User: The target is DrrA, a daunorubicin/doxorubicin resistance ATP-binding protein from Thermodesulfobacteriota, possibly just one domain: MDYVIEAENLRKTFGAFTAVDGITFRARRGECFGILGPNGAGKTSTIRMIYGFSPLSGGTLRVLGEDVTRRRSLRRVKYRIGVCQQDNNLDPELSVLQNLEVYASYFDIAAPKAAGRALELLRFIALENRRDTAVPELSGGLMRRLVLARALINEPDLLILDEPTTGLDPQ

The starting binder is a nanobody: DVQLVESGGGLVQPGGSLRLSCAASESIFKNRSLAWYRQGPGEQRELVAVIFGGGLTLYADSVKGRFTISRDNAKNMVYLLMSNLRPEDTAVYYCNRISEDPWGQGTQVTVSS

Predicted starting complex, target first:
Amino acid sequence: MDYVIEAENLRKTFGAFTAVDGITFRARRGECFGILGPNGAGKTSTIRMIYGFSPLSGGTLRVLGEDVTRRRSLRRVKYRIGVCQQDNNLDPELSVLQNLEVYASYFDIAAPKAAGRALELLRFIALENRRDTAVPELSGGLMRRLVLARALINEPDLLILDEPTTGLDPQ
Amino acid sequence: DVQLVESGGGLVQPGGSLRLSCAASESIFKNRSLAWYRQGPGEQRELVAVIFGGGLTLYADSVKGRFTISRDNAKNMVYLLMSNLRPEDTAVYYCNRISEDPWGQGTQVTVSS
């Protein structure tokens, strides 16, 4: 049975502080997957290691069959994951559309293709009418829709939802 | 080298149901997200539903509660079950990876009395 995430004795430290202390888990393809535990540093640190934002301090982690401790594997995995975190960094100086286009550039998507994809995704989440709106003008619910569209820009094969309290239908 | 073939469209009355099918090669299907799109007369192609390699599904607001995307990994098939169809669902429906060229022929769905 194929696992999409395999963690063994996964550890993350920040100096003397231990955020993740030797956890072991697996998530299978086709499962709704969640990391249970107290909200805070441990859950967020685990998600960041899976997404490739934060290096592990110990143990092993494989995501989509790739060992994320290796930089080339990490890059390949990063291109295949979308993340919707509660604490998302939208650029408040950019419009709705610009946030998506800038994010697309991180995945080496050419500008004409990025613009088309961004508009298509804004239509999907019913935000196309607001494409030129500055992010601080959005309601919290609309911001979370924008974060979802952003997470889809790179055509992910695995979508990770942290705190799925939006009006999304994650079926 | 990879083809996506849509089928299952047809003429149906409002309130009716249809099931669309998409056959994909194993290389495009395995561990990949797949999506249904539609393009109505004179409209831009729009994303309707996504199913991820991990099994999560997402839907456009216009079809939530009425459409269900699913996949059969053994057959390399993706399906779109459409229920309670409305005239505004009339479109050519396409299966593809998100925003990938080229597109197939699509399958026509027409909802009218």

How does it sit?

Advisor: All structures and binding effects here are computed, not measured. Numbering runs sequentially along each chain, without an antibody scheme.

The binder's CDR1 and CDR2 loops meet the target's Pro156 and Asp157, with Arg32 forming a salt bridge to the aspartate. Binder residues Phe52, Leu56 and Leu58 cover a nonpolar surface that includes the target's Phe124, Leu152 and Leu159. CDR3 lies against the target's Glu120 and Glu155, while framework Asp61 pairs with the target's Arg145.

User: The binder's Leu58 rests on the target's Phe124 and Leu152. Would L58H be preferred over the starting design?

Advisor: No, the starting design is predicted to bind far better. The variant has no reliable pose, so its contacts are unknown. Polar histidine probably suits this greasy patch poorly.

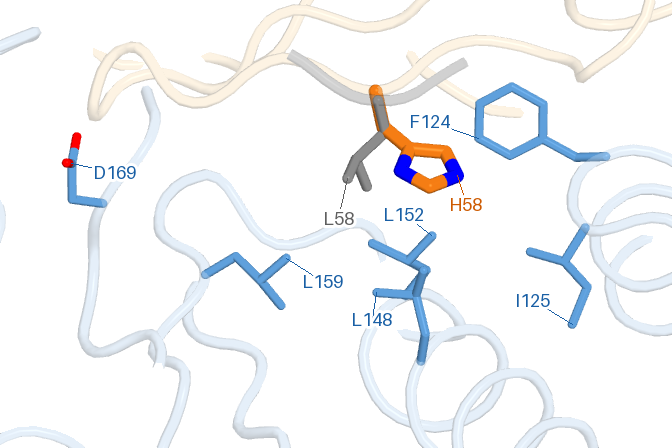
L58H near the target's Phe124 and Leu152, with the old side chain gray, the new one orange and target residues blue. Throughout, dashed lines are the polar contacts of just the one model drawn; the text goes by what most predictions agree on, which may be fewer bonds.

User: Tyr59 only grazes the target's Phe124. Is Y59K a good or bad idea?

Advisor: Neither, as predicted binding holds steady. Lysine reaches the target's Gln171, apparently trading one marginal contact for another. The starting design stays.

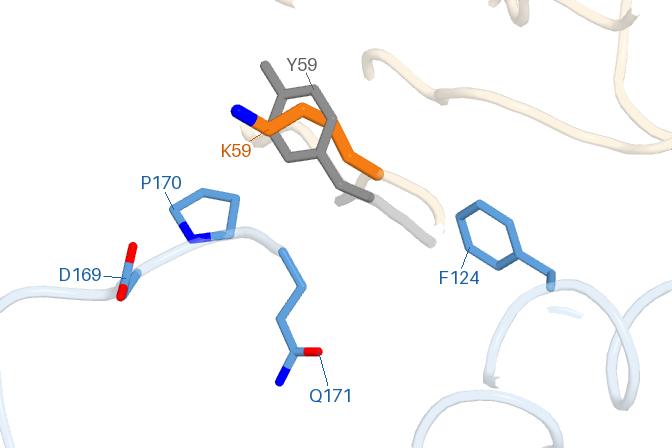
Y59K with the target's Phe124 and Gln171.

User: Gly53 makes a backbone hydrogen bond with the target's Asp157. Does G53L bind more tightly?

Advisor: Yes, far more tightly in the prediction, making it the best design so far. Leucine keeps that bond, adds a backbone bond to the target's Gly30, and packs against Val4, Arg29 and Asp157. It probably fills space that glycine leaves empty. Elsewhere, the binder's Asp61 gains a backbone bond to the target's Phe124, while some contacts with Glu120 disappear.

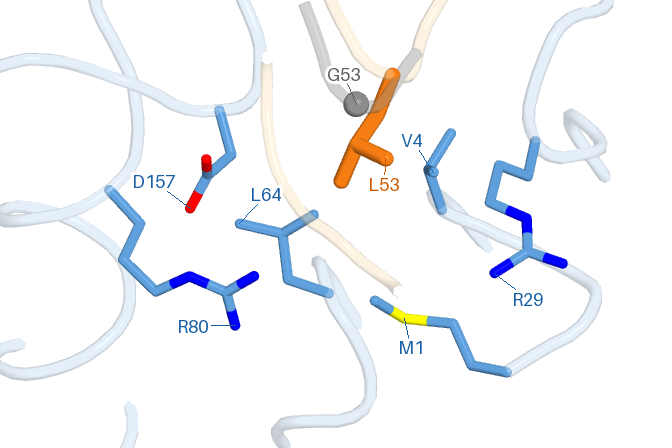
G53L among the target's Val4, Arg29 and Asp157.

User: That leucine now touches the target's Val4, Arg29, Gly30 and Asp157. Is L53F stronger or weaker?

Advisor: Weaker, by prediction, so leucine stays. The ring reaches the target's Leu64 but loses Val4 and the Gly30 bond. Its bulk may push the loop out of position.

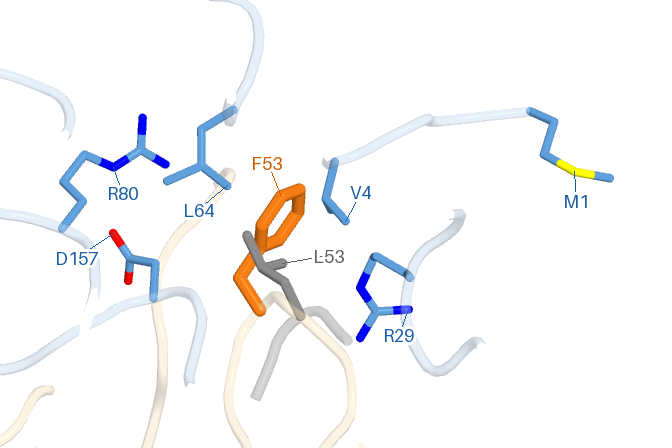
L53F beside the target's Arg29, Leu64 and Asp157.

User: Besides Leu53 in that niche, Asn31 touches the target's Met1 and bonds to Arg80, and Leu58 contacts its Phe124, Leu148, Leu152 and Leu159. Good or bad: N31I, L53Y and L58M together?

Advisor: Bad, with a large predicted drop, and none is kept. Ile31 loses the bond to the target's Arg80, and Met58 loses Leu159. Tyr53 hydrogen-bonds to Arg29 but, like phenylalanine, gives up Gly30. The ring may contribute, though this step cannot apportion blame.

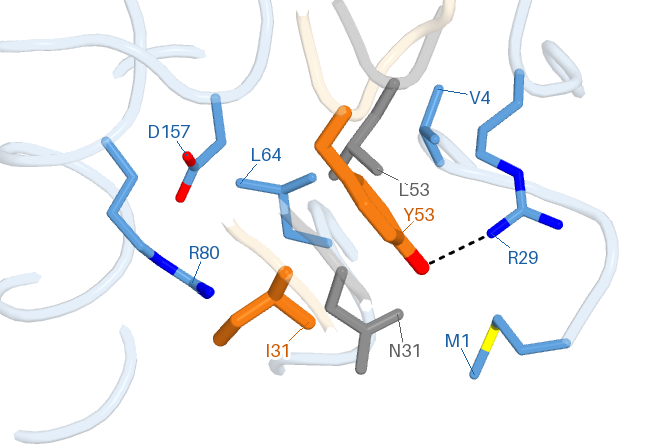
L53Y and N31I near the target's Val4, Arg29 and Arg80.

User: Arg32 pairs with the target's Asp157, Ser33 bonds to its Pro156 and Asp157, and Gly54 brushes its Gly30 to Cys32 and Leu158. Would R32P, S33R and G54A together be preferred?

Advisor: No, the best design so far is expected to bind better. Pro32 loses the salt bridge. Arg33 forms one with the target's Glu155 but drops the Pro156 bond, and Ala54 bonds to Glu31 through its backbone. The new contacts apparently fail to offset the losses, with no single change clearly responsible.

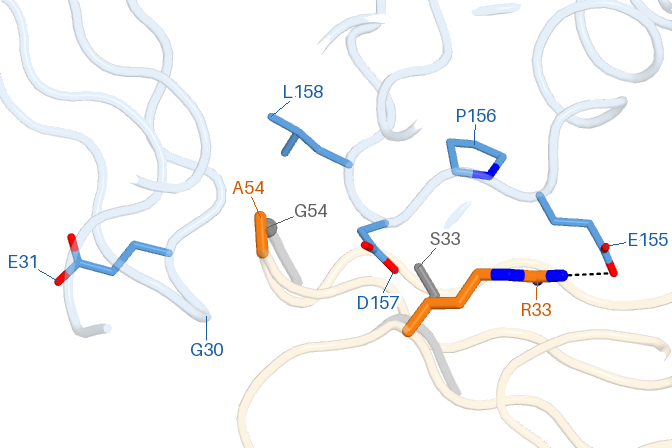
S33R and G54A with the target's Glu31, Glu155 and Asp157.

User: What about G54V alone, at that glycine skimming the target's Leu158: good idea or bad?

Advisor: Bad, since predicted affinity falls, and glycine stays. Valine packs along the target's Pro156 to Leu159, but the binder shifts and several CDR1 bonds break. A side chain that branches so near the backbone may not fit the original pose.

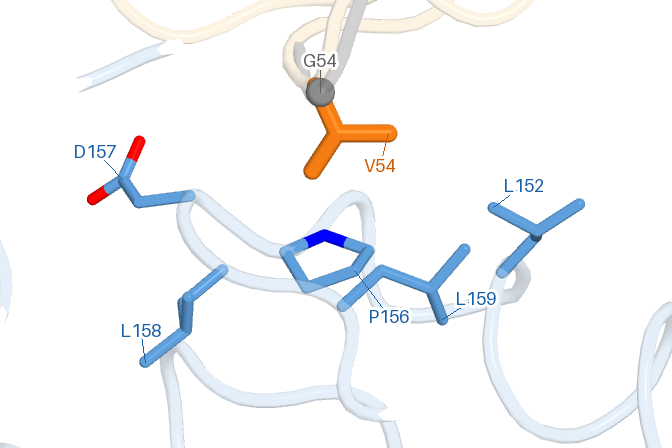
G54V by the target's Pro156 to Leu159, with the old binder laid onto the new pose.

User: Phe52 lies on the target's Leu152, Pro156, Asp157 and Leu159. Ser99 is just within reach of its Glu155, and Glu100 pairs with its Lys113. Does combining F52Y, S99D and E100D tighten binding?

Advisor: No, predicted binding is much weaker, with no dependable pose, so all are dropped. Burying a hydroxyl or adding negative charge near the target's Glu155 could hurt, but the causes cannot be separated.

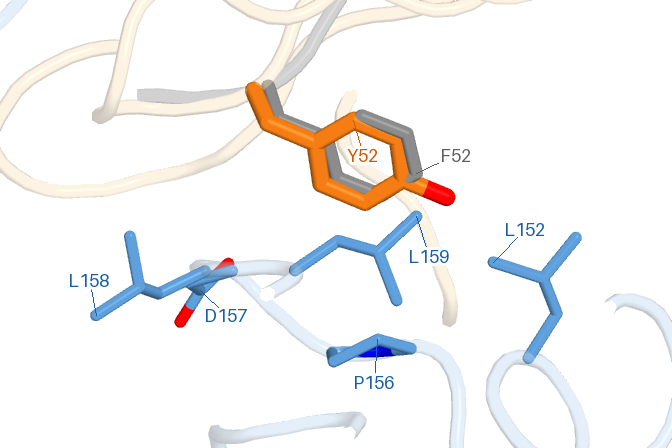
F52Y against the target's Leu152, Pro156 and Leu159.

User: Back to Leu53, seated on the target's Val4, Arg29 and Asp157. Stronger or weaker with L53R?

Advisor: Much weaker in the model, so leucine remains. Arginine touches the target's Leu64 and Asp157 but loses Val4, Arg29 and the Gly30 bond. It also approaches the target's Arg80, where like charges probably repel.

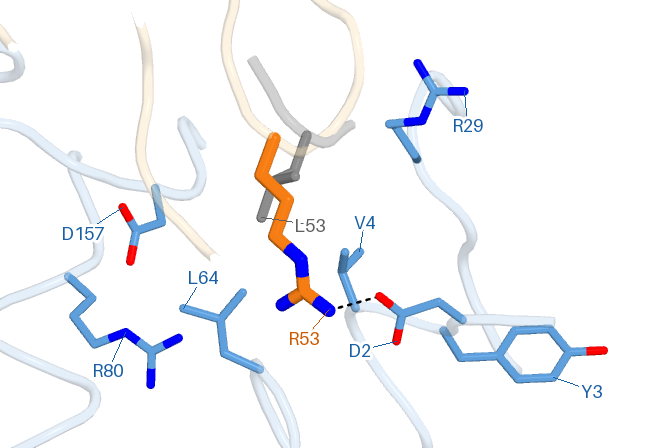
L53R near the target's Leu64, Arg80 and Asp157.

User: Gly54 still has only faint contact with the target's Gly30 to Cys32 and Leu158. Good or bad: G54N?

Advisor: Good. Predicted binding improves, and this becomes the best design so far. Asparagine packs on the target's Leu158 and hydrogen-bonds to the backbone of Leu159. Unlike valine, it branches farther out and has an amide, which plausibly lets it satisfy the backbone of this strand.

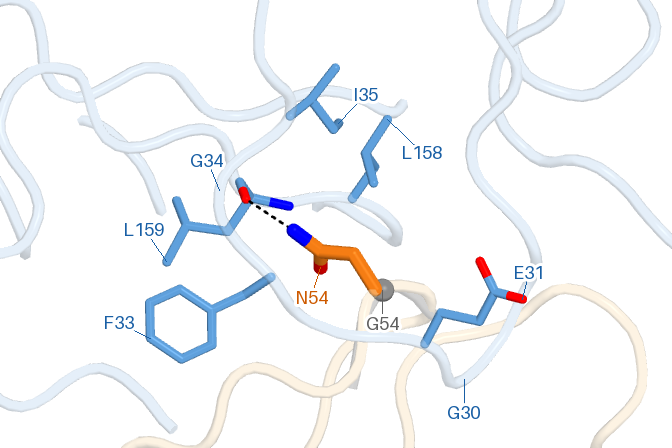
G54N beside the target's Leu158 and Leu159.

User: Leu56 leans on the target's Leu159 and Leu161. Would L56Q be preferred?

Advisor: No, neither is predicted to bind better, and leucine stays. Glutamine touches the same residues, suggesting that this spot tolerates a polar tip.

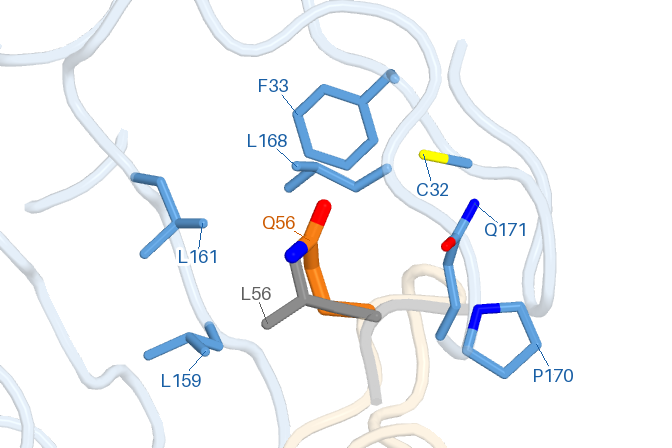
L56Q with the target's Leu159 and Leu161.

User: Arg32 packs against the target's Asp157 and forms a salt bridge with it. Is R32G a good or bad idea?

Advisor: Neither. Modelled binding is about level, so it is not adopted in this step. Glycine hardly reaches the aspartate, while the binder's Lys30 gains a backbone hydrogen bond to the target's Arg29. Either that compensates or the salt bridge is worth little.

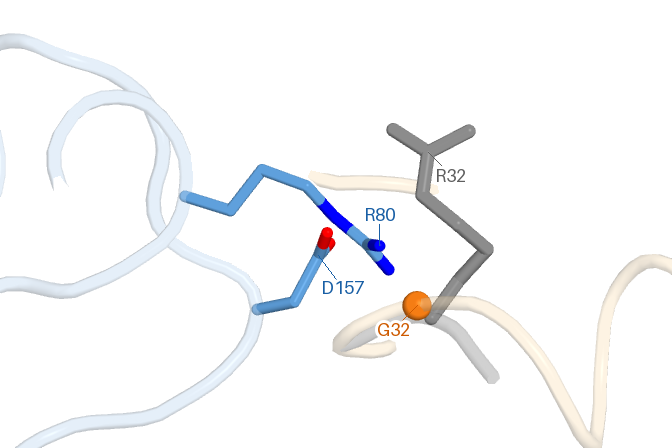
R32G near the target's Arg80 and Asp157.

User: Ser33 hydrogen-bonds to the target's Pro156 and Asp157. Does S33Y bind more tightly?

Advisor: No, predicted binding is essentially unchanged, and serine stays. Tyrosine loses the Pro156 bond but keeps the backbone bond to Asp157 and packs on the target's Glu155, apparently an even exchange.

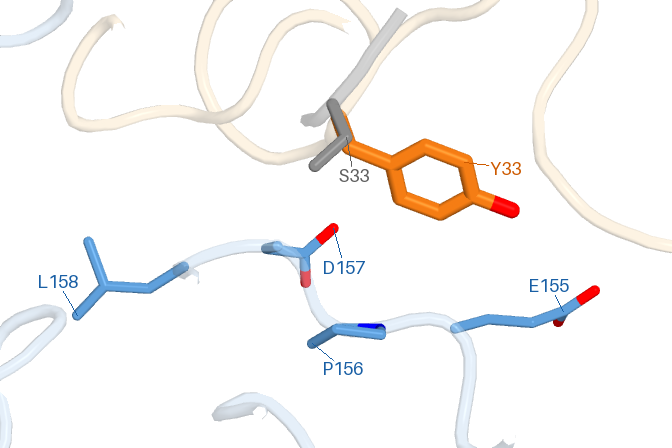
S33Y along the target's Glu155 to Asp157.

User: Take the same serine, bonded to the target's Pro156 and Asp157. Is S33D stronger or weaker?

Advisor: Far weaker by prediction, with no convincing pose, so it is discarded. Since bulky tyrosine is tolerated, charge is the likelier problem: aspartate would sit beside the target's acidic Asp157.

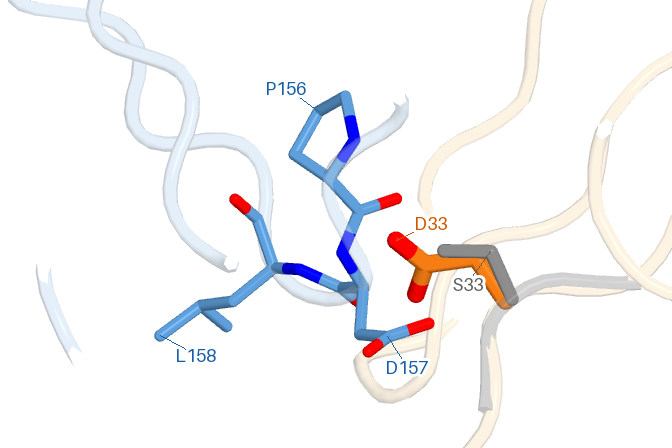
S33D by the target's Pro156 and Asp157, with the variant laid onto the earlier design's pose.

User: Arg32 pairs with the target's Asp157, Leu58 covers its Phe124 and nearby leucines, and Ile98 touches its Glu155. Good or bad: R32G, L58A and I98R together?

Advisor: Good. Predicted affinity rises, and all three join the best design so far. Gly32 gives up its salt bridge, and Ala58 keeps only the target's Phe124. Arg98 bonds to the backbone of the target's Glu155 and pairs with Asp157, as the binder's Arg97 now does too.

Positive charge on this acidic loop is an appealing explanation. R32G alone is neutral, but I98R and L58A are never separated, so neither can claim the gain. Position 58 evidently need not be large.

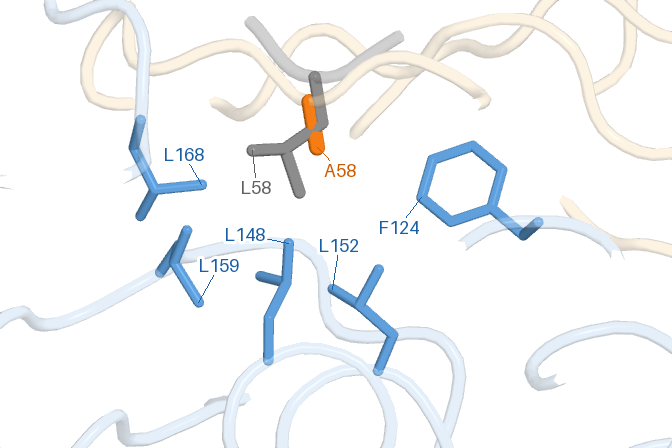
L58A facing the target's Phe124, Leu148 and Leu152.

User: Leu53 packs on the target's Val4, Arg29 and Asp157. Asn54 touches its Phe33 and Leu158 and bonds to Cys32 and Leu159, and Leu56 meets its Leu159 and Leu161. Would L53A, N54G and L56Q together be preferred?

Advisor: No, the best design so far keeps the predicted advantage. Ala53 and Gly54 retain only bonds between backbones, while Gln56 bonds to the target's Leu159 backbone. As L56Q alone is neutral in an earlier step, the lost side chains at 53 and 54 are the likelier cause.

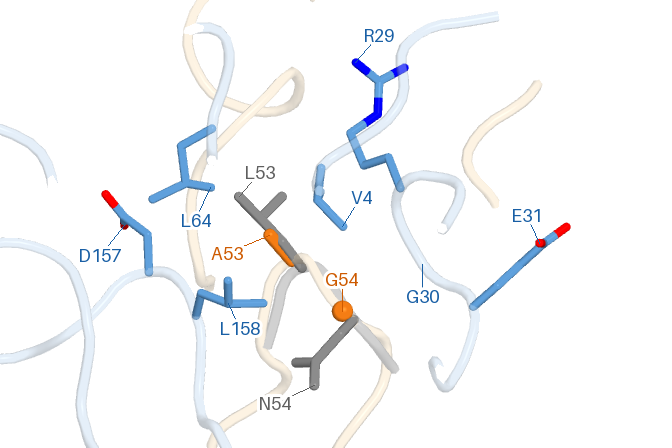
L53A and N54G near the target's Val4, Arg29 and Leu158.

User: And L53T, replacing the leucine that rests on the target's Val4, Arg29 and Asp157: good idea or bad?

Advisor: Bad, as expected binding declines. Threonine keeps both backbone bonds and adds another hydrogen bond to the target's Asp157, but loses Val4 and Arg29. The extra bond seemingly cannot replace that packing.

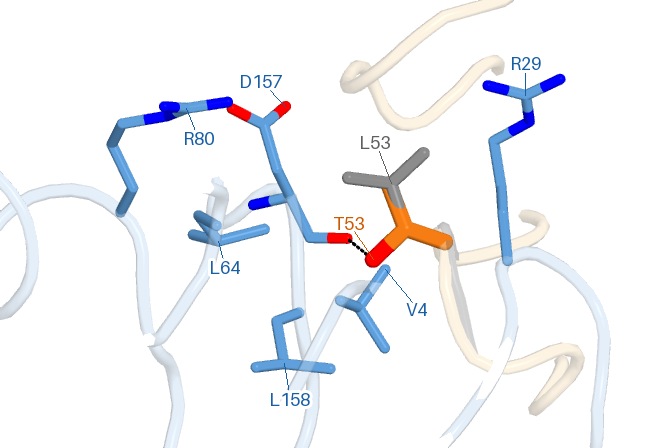
L53T with the target's Val4, Arg29 and Asp157.

User: Which design is best overall?

Advisor: The one carrying R32G, G53L, G54N, L58A and I98R, which has a confidently modelled interface and is predicted to bind far better than the start: DVQLVESGGGLVQPGGSLRLSCAASESIFKNGSLAWYRQGPGEQRELVAVIFLNGLTAYADSVKGRFTISRDNAKNMVYLLMSNLRPEDTAVYYCNRRSEDPWGQGTQVTVSS

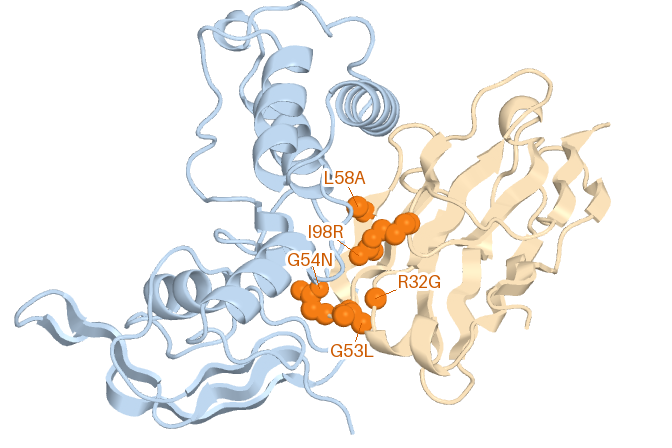
The whole final complex, with the target pale blue, the binder pale orange and side chains that differ from the start as orange spheres.

User: What does this target want from a binder?

Advisor: The predictions favor a CDR2 fitted closely to the target's Pro156 to Leu159 and Arg29 to Phe33. Binder position 53 does best with leucine, which packs on the target's Val4 and Arg29 while preserving backbone bonds to Gly30 and Asp157. Rings, arginine and threonine all fare worse. Position 54 favors asparagine, whose amide can bond to the target's backbone, over glycine or valine.

The binder's Phe52 covers the target's Leu152 and Leu159, though it is never varied alone. Binder Leu47, Ala58 and Ala60 give the target's Phe124 nonpolar partners, and Asp61 pairs with its Arg145. Positions 32, 56 and 59 tolerate the replacements tried.

Around the target's Glu155 and Asp157, the best design places Arg97 and Arg98, with uncharged serine at 33. The predictions argue against aspartate at 33, histidine at 58, and positive charge at 53, close to the target's Arg80.